# Supplementary Note: Side-Chain Preferences of a Nanobody Interface on a HicB-like Antitoxin

## The starting design and how it sits

The target is a HicB-like antitoxin domain from a toxin-antitoxin system of the Parcubacteria group; the sequence used may be one domain of a longer protein. Antitoxins of the HicB family are known as partners of HicA toxins. Everything below, structures and outcomes alike, is computed by a model and not measured, so whether any of these designs really binds is unknown.

Target sequence: MVKNSKKTAAIKTQYGLFTAVFEPETDMGGYVVTAPKVQGAVSWGKNLAQAKKMIAECIEGAIEARIISEAVKEGNVRFTAGAKRIPSFA

The binder is a nanobody of 115 residues, numbered sequentially along the chain and not by an antibody scheme.

Starting binder sequence: EVQLVESGGGLVQAGESLRLSCAASGSTEDILMMGWYRQPPGKQREGVAAILSNGGARYAESVKGRFAISKANAKNTVYLQMNSLRPEDTAVYYCKVKTSEGDYWGQGTQVTVSS

Modelled complex:
């Protein structure tokens, strides 16, 4: 295992502040960025500014998908015919 | 601890294809990215392709359109389909797995492309 230098920053989203971890990718360039408190929130950017933008959008999408999934599961919300779906993470 | 098993390398002629695979086992729940890196003879290691745990893929310019990275989510396995191989693609290819705790590297597999 090779440990990397890590940078962290608070990322403002419409759902609050989240810690993001930025790991440089020296061989590919840019940064891999994650939000440890948000499962599935991983992205990359060619520089720090892009990486911050990308992870903020990823965090918001993950939270939105989880909120709707939980509400549907508990019977508080259901999809109706023709309703727009929240984009899935991929 | 993550263990990596690479396979699929070999000797091929220019224009042919190879498919590399890399299976990760052990503590795999924290995998963030899996990728392929290569070290050509007498040169520094360079990135080839990487795929994020959520499916986003990135490629070096020299391989775009010829190589495709994919993963089998249930198996923590990454594949590199290498088409239209050229002698300049000759290198040791390394699998890398990035986790929340650090990076893990495979031991490498040789790919040799003869003209």
């Amino acid at each position: 295992m090779v440990k990397n230098s890590k940078k962290t920053a608070a990322i403002k989203t419409q759902y609050g502040l989240f810690t993001a971890v930025f790991e440089p990718e020296t061989d590919m360039g840019g940064y891999v960025v994650t939000a440890p408190k948000v499962q599935g929130a991983v992205s990359w950017g060619k520089n720090l500014a892009q990486a911050k933008k990308m992870i903020a959008e990823c965090i918001e999408g993950a939270i939105e998908a989880r909120i709707i999934s939980e509400a549907v599961k508990e019977g508080n919300v259901r999809f109706t015919a023709g309703a727009k779906r929240i984009p899935s993470f991929a | 601890e993550v263990q990596l098993v690479e396979s699929g390398g070999g000797l091929v002629q220019a224009g042919e294809s190879l498919r590399l695979s890399c299976a990760a086992s052990g503590s795999t729940e924290d995998i963030l990215m899996m990728g392929w890196y290569r070290q050509p003879p007498g040169k520094q290691r360079e990135g080839v392709a990487a795929i994020l745990s959520n499916g986003g893929a990135r490629y070096a310019e020299s391989v775009k359109g010829r190589f495709a990275i994919s993963k089998a989510n249930a198996k923590n396995t990454v594949y590199l389909q290498m088409n239209s191989l050229r002698p300049e693609d000759t290198a040791v290819y390394y699998c890398k797995v990035k986790t929340s705790e650090g990076d893990y590297w495979g031991q490498g597999t040789q790919v040799t492309v003869s003209s």

In the modelled complex, the nanobody covers one face of the target, made of strand residues (Glu23, Glu25, Val32, Thr34, Val42, Ser43, Trp44) and of loops that include the N-terminal stretch from Met1 to Lys6. CDR1 places Leu32 against target Thr34 and Met33 against target Glu25 and Trp44. In CDR2, Leu52 rests on target Val42, Ser43 and Trp44, while the side chain of Asn54 hydrogen-bonds to the backbone of Val42. CDR3 runs beside the target's N-terminal stretch, and its Lys96 and Lys98 form salt bridges with the target's glutamates. The framework contributes too, with Arg45 in a salt bridge to target Asp27 and Tyr37 hydrogen-bonded to target Glu25.

Each variant below is built on the parent, meaning the best design so far, and is compared with it.

## The CDR3 tip beside Lys6

The variant carries two substitutions in CDR3, serine 100 to arginine and glutamate 101 to serine. Its predicted binding is about the same as the parent's, and the parent is kept. In the parent, the backbone of Ser100 hydrogen-bonds to target Lys6, and Glu101 only grazes target Met1 and Lys3. Arg100 keeps the backbone bond, while Ser101 has no lasting contact. Further along the loop, Asp103 loses its hydrogen bonds to target Val2 and Asn4, and Tyr104 loses its place against Met1. The contacts do not explain why such losses leave the prediction level.

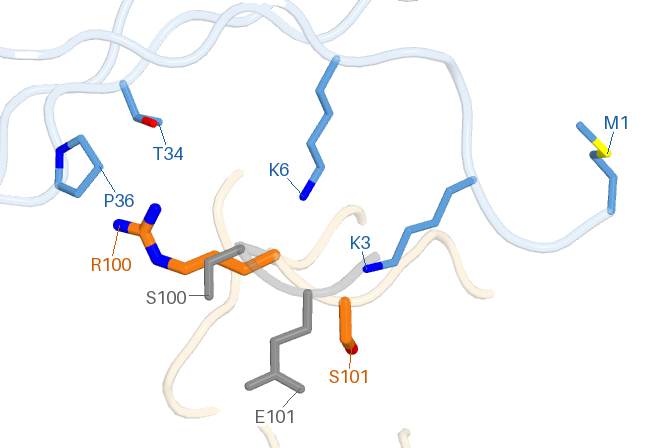
Serine 100 to arginine and glutamate 101 to serine, near target Met1, Lys3, Lys6, Thr34 and Pro36; the old side chains are gray, the new ones orange and the target's residues blue. Throughout, dashed lines are the polar contacts of just the one model drawn; some don't hold up in repeat predictions, and the text doesn't count them.

## The CDR2 strand over Val42

Here leucine 52 becomes phenylalanine and serine 53 becomes threonine, both in CDR2. The modelled interaction gets much weaker, so the parent stays. Leu52 sits against target Val42, Ser43 and Trp44 in the parent, and Ser53 lies at the margin of Val42. For the variant, the model finds no arrangement it trusts, which leaves no new contacts to compare. A likely reason is that the larger, rigid phenylalanine ring suits the space under Leu52 poorly, though the threonine could share the blame.

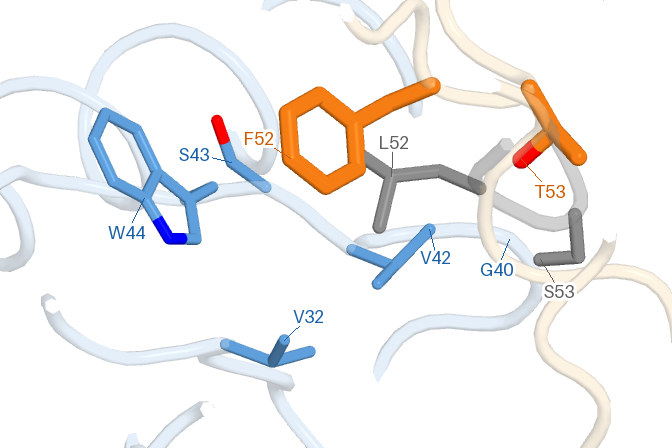
Leucine 52 to phenylalanine and serine 53 to threonine, near target Val32, Gly40, Val42, Ser43 and Trp44.

## CDR3 along the N-terminal stretch

Two neighbors in CDR3 change together, glycine 102 to methionine and aspartate 103 to threonine. The variant is predicted to strengthen binding and becomes the new parent. Gly102 merely brushes target Met1 and Val2, whereas Met102 lies against target Lys3. Asp103 pairs backbone to backbone with Val2 and hydrogen-bonds to Asn4, but its negative charge is close to target Glu23 and Glu25. Thr103 keeps those bonds and adds one from its backbone to Asn4. The backbones of Thr99, Ser100 and Glu101 also gain hydrogen bonds to Asn4, while Lys98 no longer rests on Glu25 and Val32. Removing a negative charge from an acidic neighborhood probably helps, but the two substitutions are not separated here.

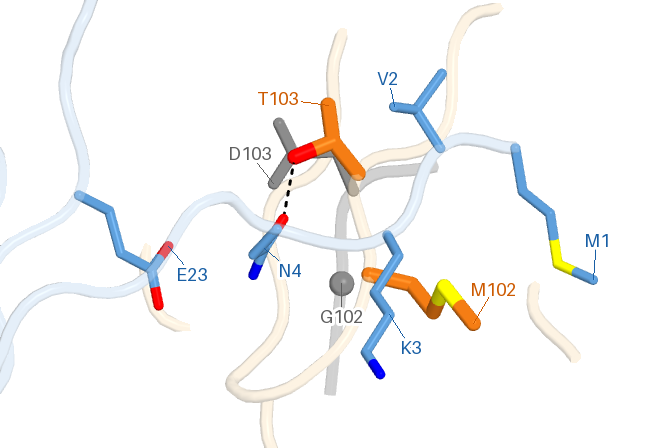
Glycine 102 to methionine and aspartate 103 to threonine, near target Met1, Val2, Lys3, Asn4 and Glu23.

The next variant has a single substitution, threonine 99 to valine, in the same loop. It is predicted to weaken binding, and the parent is retained. In the parent, the backbone of Thr99 hydrogen-bonds to target Asn4; with Val99, the model no longer settles on a dependable arrangement. Valine has nearly the same size as threonine but lacks the hydroxyl group. Since the parent's listed contact comes from the backbone, which valine also has, the contacts do not explain the loss.

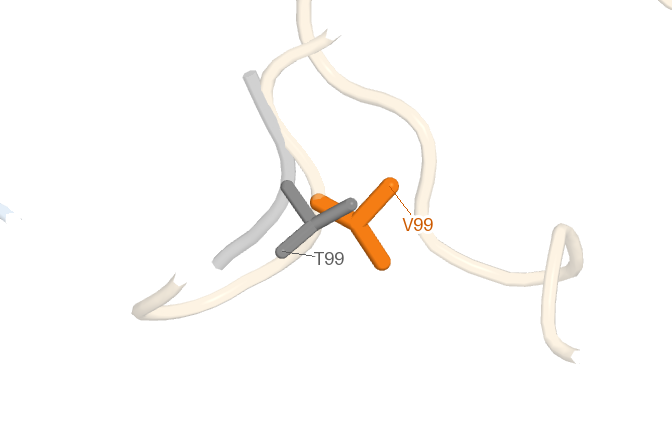
Threonine 99 to valine, with no target residue close enough to be drawn.

## CDR1 and the start of CDR2

Leucine 32 in CDR1 changes to isoleucine, and alanine 50 in CDR2 changes to glutamine. Together they are predicted to strengthen binding, and the variant becomes the parent. Ile32 stays against target Thr34, just as Leu32 does. At position 50 the partner changes: Ala50 touches target Trp44, while Gln50 lies against target Met28. Met33 and Leu52 both let go of Trp44 as well. The gain may come from the longer glutamine reaching Met28, but the isoleucine was not tested apart from it.

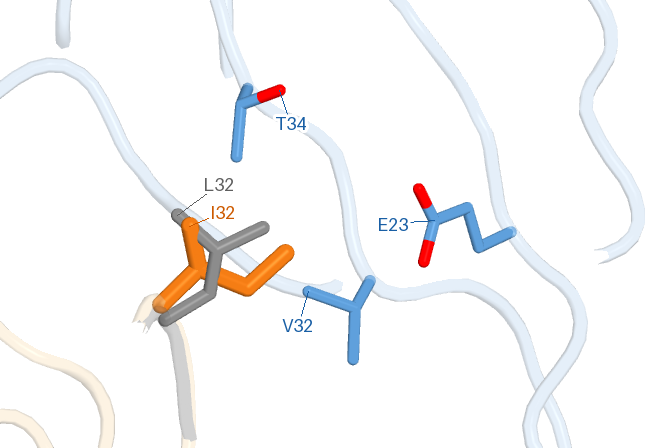
Leucine 32 to isoleucine, near target Glu23, Val32 and Thr34.

## CDR3 between Asn4 and the acidic strand

This variant replaces two CDR3 residues with leucine, at serine 100 and at tyrosine 104. The modelled interaction becomes weaker, and the parent is unchanged. Ser100 holds target Asn4 through its backbone, but Leu100 has only a glancing contact with target Lys6. Tyr104 rests on target Met1, and Leu104 finds no stable partner. The backbone bonds from Thr99 and Glu101 to Asn4 disappear too, as does the contact of Tyr37 with target Met28. The lost hydrogen bonds to Asn4 plausibly account for much of the drop, though which leucine disturbs them is unclear.

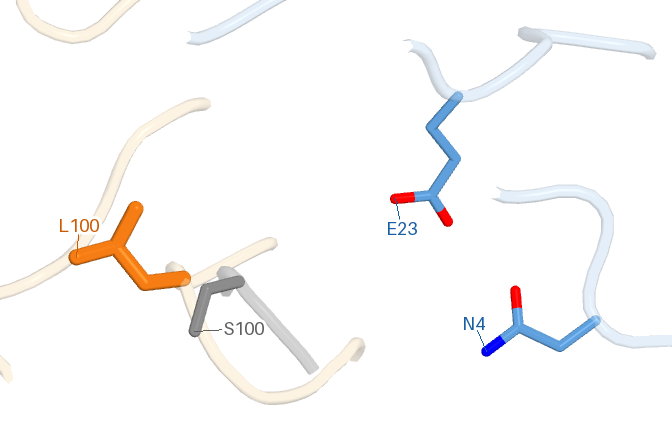
Serine 100 to leucine, near target Asn4 and Glu23.

Next, lysine 98 and threonine 103, both in CDR3, are each changed to aspartate. Predicted binding falls steeply, and the parent remains in place. Lys98 forms salt bridges with target Glu23 and Glu25, while Thr103 is hydrogen-bonded to target Val2 and Asn4. No reliable arrangement emerges for the variant, so its contacts cannot be read. Like charges repel, and two new negative charges beside two glutamates probably do harm; the shares of the two positions cannot be told apart.

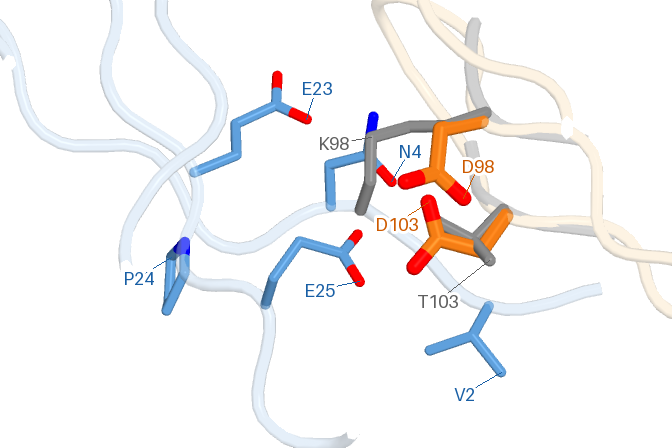
Lysine 98 to aspartate and threonine 103 to aspartate, laid onto the earlier design's pose, near target Val2, Asn4, Glu23, Pro24 and Glu25.

## The CDR2 strand and its edge

The variant combines serine 53 to glycine with tyrosine 59 to phenylalanine, both in CDR2. It is predicted to weaken binding, and the parent carries on. Ser53 makes light contact with target Val42, and Tyr59 with target Met28; Gly53 and Phe59 do the same. Each substitution removes a hydroxyl group, yet nothing in the contacts accounts for the weaker prediction.

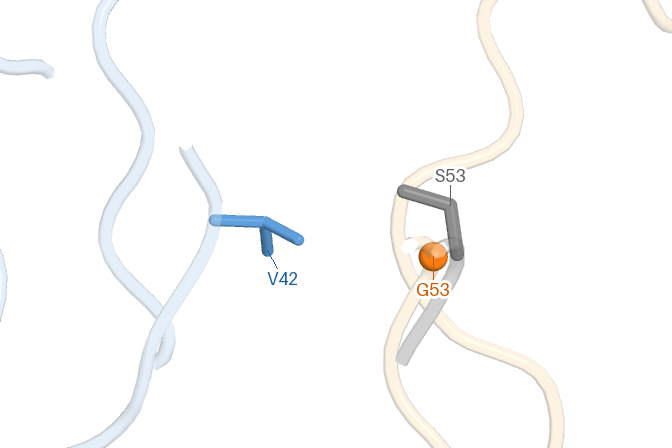
Serine 53 to glycine, near target Val42.

A single substitution follows, leucine 52 to lysine. The modelled interaction gets far weaker, and the parent is kept. In this parent, Leu52 rests on target Val42 and Ser43. Once lysine takes its place, the model cannot position the interface with any assurance. The probable reason is polarity: a positive charge is a poor match for a spot where a greasy side chain meets valine. As this is the only change, the loss belongs to position 52.

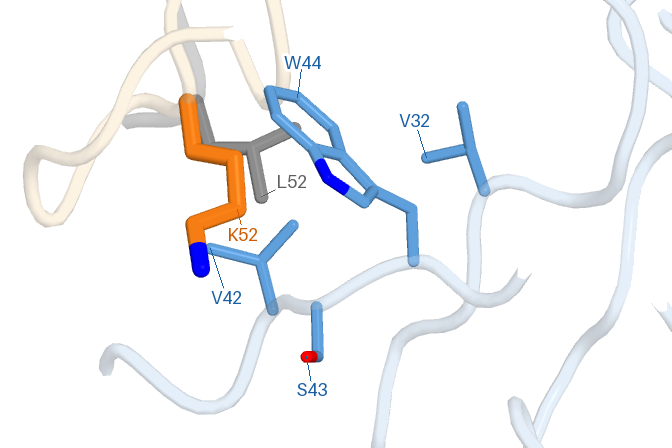
Leucine 52 to lysine, near target Val32, Val42, Ser43 and Trp44.

## Position 98 against Glu23 and Val32

Lysine 98 in CDR3 is changed to leucine, with nothing else altered. The variant is predicted to strengthen binding and becomes the parent. Lys98 has salt bridges to target Glu23 and Glu25, and leucine gives up both. In return, Leu98 lies against target Val32 and against Glu23, and Tyr37 loses its contact with target Met28. It seems that hydrophobic contact with Val32 is worth more to the model here than the two salt bridges.

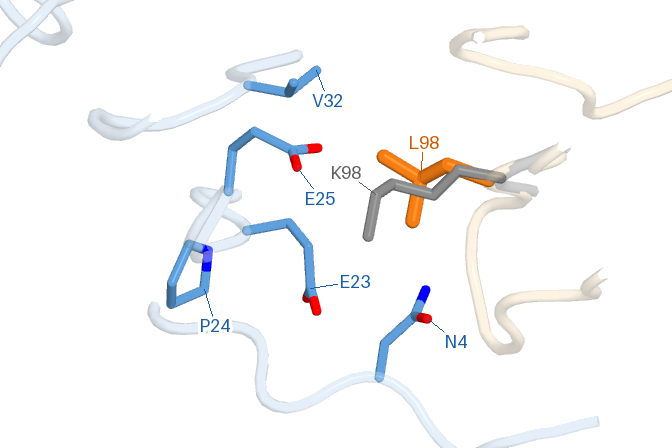
Lysine 98 to leucine, near target Asn4, Glu23, Pro24, Glu25 and Val32.

## CDR2 contacts with Val42, and the loop ends

In CDR2, leucine 52 becomes isoleucine and asparagine 54 becomes aspartate. Binding is predicted to weaken, and the parent holds. Ile52 keeps the contacts of Leu52 with target Val42 and Ser43. The visible change is at position 54, where the side chain of Asn54 hydrogen-bonds to the backbone of Val42 and rests against that residue, while Asp54 only skims it. Elsewhere, Glu101 gains a contact with target Lys6. The lost hydrogen bond is the likelier cause, but the change in leucine's shape cannot be ruled out.

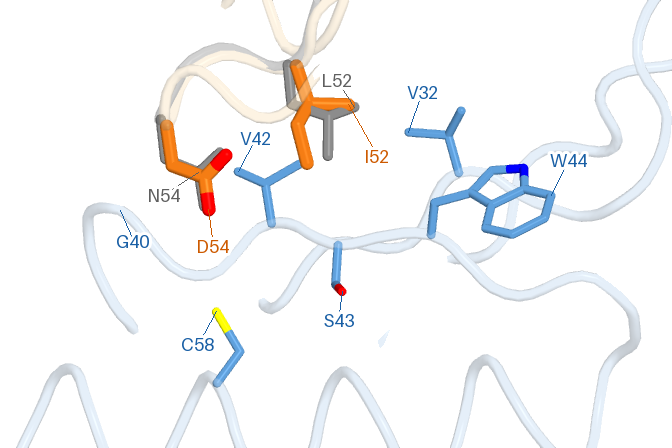
Leucine 52 to isoleucine and asparagine 54 to aspartate, near target Val32, Gly40, Val42, Ser43, Trp44 and Cys58.

The following variant joins leucine 52 to alanine, in CDR2, with tyrosine 104 to leucine, in CDR3. The model expects weaker binding, so the parent does not change. Ala52 touches target Val42 and Trp44, where Leu52 touches Val42 and Ser43. Leu104 remains against target Met1, as Tyr104 is. There are even additions: Gln50 hydrogen-bonds to target Glu25 and rests on it, and the side chain of Asn54 bonds to the backbone of Gly40. Both new side chains are smaller than the old ones and may fill the interface less well, a loss that a list of contacts would not show.

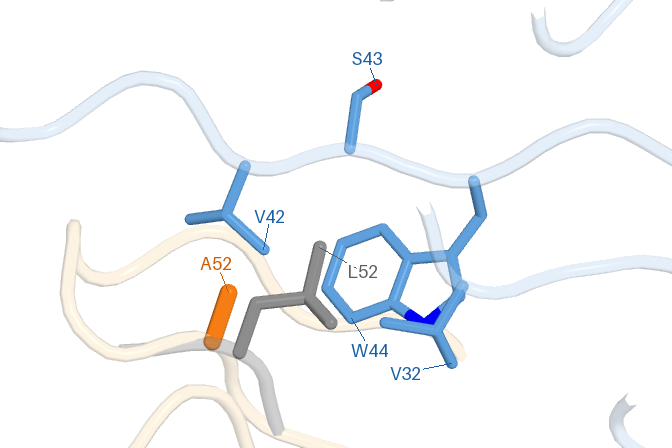
Leucine 52 to alanine, near target Val32, Val42, Ser43 and Trp44.

Tyrosine 59, at the edge of CDR2, is changed to alanine on its own. Predicted binding stays about level, and the parent is retained. Tyr59 has only a faint contact with target Met28, and so does Ala59. The side chain appears to contribute little, which fits its place at the margin.

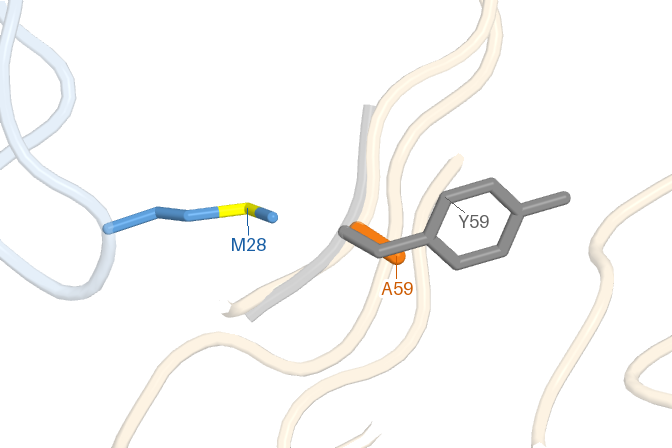
Tyrosine 59 to alanine, near target Met28.

## Positions 52, 54 and 98 together

Asparagine 54 in CDR2 becomes methionine, and leucine 98 in CDR3 becomes histidine. The modelled interaction is far weaker, and the parent stays. Met54 lies against target Gly40 and Val42 but lacks the hydrogen bond that Asn54 makes to the backbone of Val42. His98 hydrogen-bonds to target Glu23 and touches Asn4, yet leaves Val32, which Leu98 covers. Ser100 also gains a backbone bond to target Lys6. Histidine is more polar than leucine and probably suits the spot beside Val32 less well, but the methionine may be costly too.

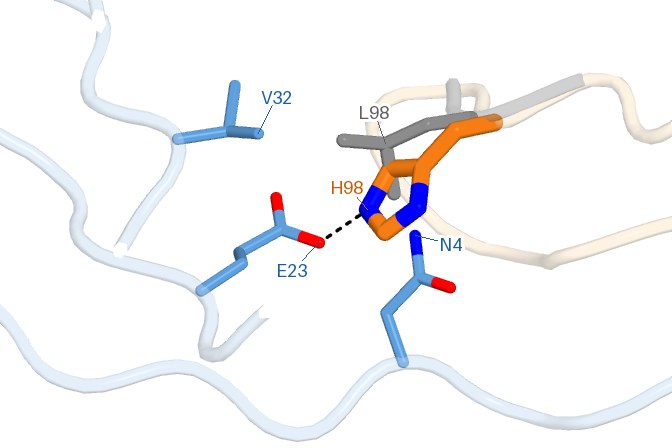
Leucine 98 to histidine, near target Asn4, Glu23 and Val32.

In the next variant, leucine 52 becomes phenylalanine and serine 53 becomes lysine. This pair is predicted to weaken binding, and the parent is kept. Phe52 reaches target Val32, Val42 and Trp44, a wider spread than Leu52 has, though it leaves Ser43. Lys53 skirts Val42 much as Ser53 does. The added contacts bring no predicted gain; perhaps the bulky ring fits at some cost that the contacts do not reveal.

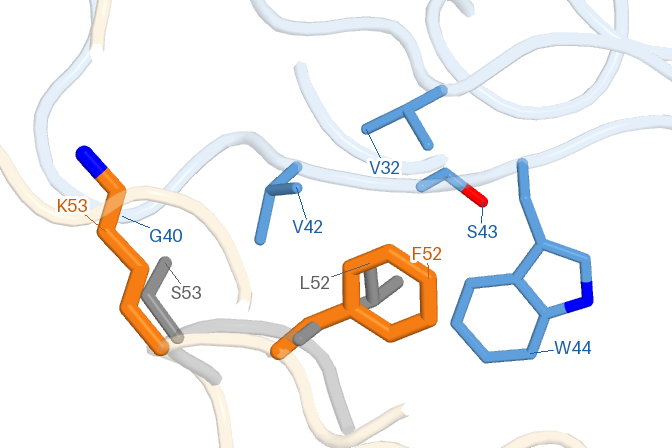
Leucine 52 to phenylalanine and serine 53 to lysine, near target Val32, Gly40, Val42, Ser43 and Trp44.

Phenylalanine at position 52 is now paired with leucine 98 to tryptophan. Predicted binding drops sharply, and the parent is unchanged. Phe52 has the same three partners as in the previous variant. Trp98 hydrogen-bonds to target Asn4 and Glu23 and lies against both, as well as Glu25 and Val32. The backbone of Ser100, meanwhile, trades its bond to Asn4 for one to Lys6. Two large aromatic side chains in place of two leucines may simply be too bulky, although neither is isolated here.

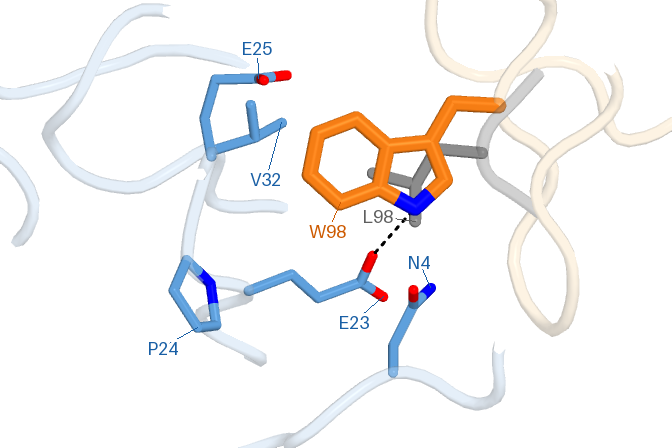
Leucine 98 to tryptophan, near target Asn4, Glu23, Pro24, Glu25 and Val32.

The last of this group is a lone substitution, leucine 98 to phenylalanine. It too is predicted to weaken binding greatly, and the parent holds its place. Phe98 keeps the contacts of Leu98 with target Glu23 and Val32 and adds Asn4. Because nothing else differs, the penalty belongs to this position, and the size and flatness of the ring are the probable cause.

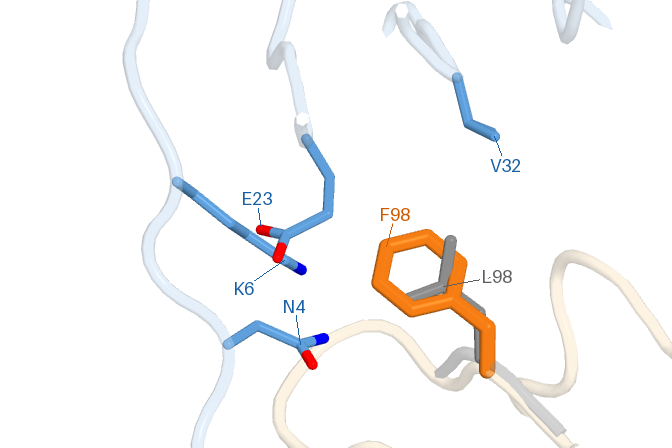
Leucine 98 to phenylalanine, near target Asn4, Lys6, Glu23 and Val32.

## Position 102 beside Met1

Methionine 102 in CDR3 is changed to alanine. The prediction is about the same as for the parent, which is retained. Met102 rests on target Met1, Val2 and Lys3; Ala102 keeps only Met1, and the binder's own Glu1 loses its contact there. Hydrophobic contact at this edge therefore seems to add little.

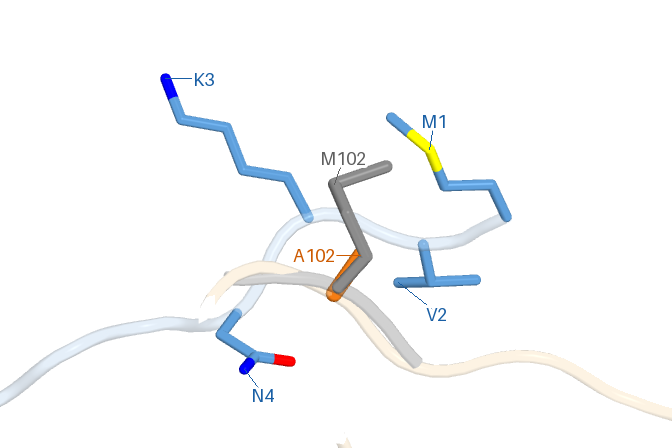
Methionine 102 to alanine, near target Met1, Val2, Lys3 and Asn4.

## The final interface

The best design is the parent that stands at the end. It differs from the start by leucine 32 to isoleucine, alanine 50 to glutamine, lysine 98 to leucine, glycine 102 to methionine and aspartate 103 to threonine. Its predicted binding is far stronger than that of the starting design, and the model places its interface with confidence.

Final binder sequence: EVQLVESGGGLVQAGESLRLSCAASGSTEDIIMMGWYRQPPGKQREGVAQILSNGGARYAESVKGRFAISKANAKNTVYLQMNSLRPEDTAVYYCKVLTSEMTYWGQGTQVTVSS

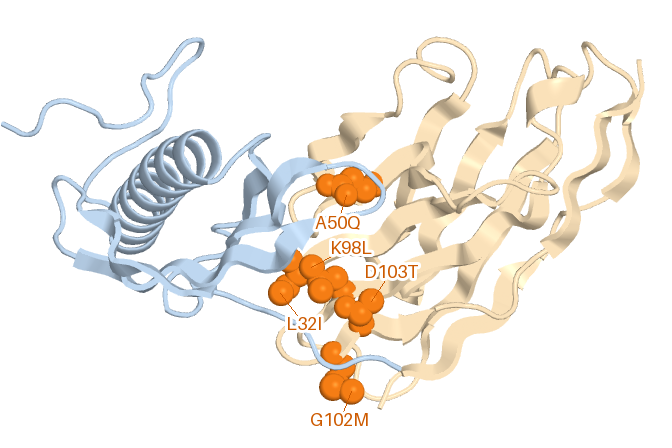
The whole final complex, with the target in pale blue, the binder in pale orange and the side chains that differ from the start as orange spheres.

## What this target wants from a binder

The predictions favor a hydrophobic side chain of moderate size at two positions. At 98, beside target Glu23 and Val32, leucine does better than lysine, and phenylalanine alone does far worse; histidine, tryptophan and aspartate also fare badly, though always with a second substitution. At 52, over target Val42, leucine is preferred. Lysine alone is very costly there, and phenylalanine, isoleucine and alanine appear only in weaker pairs.

Position 54 appears to want asparagine, whose side chain hydrogen-bonds to the backbone of Val42; aspartate and methionine both lose that bond, again in pairs. Along the target's N-terminal stretch, the predictions favor a CDR3 whose backbone bonds to Val2 and Asn4. Threonine suits positions 99 and 103, and new negative charge near Glu23 and Glu25 is best avoided. Lys96 and Arg45, which form salt bridges with target Glu25 and Asp27, look sensible to keep, but they were never varied.

Isoleucine 32 and glutamine 50 are favored as a pair, with their shares unknown. Positions 59 and 102 tolerate alanine, so they offer room for other needs. Finally, more contacts do not guarantee a better prediction: several larger side chains touch more of the target and still fare worse.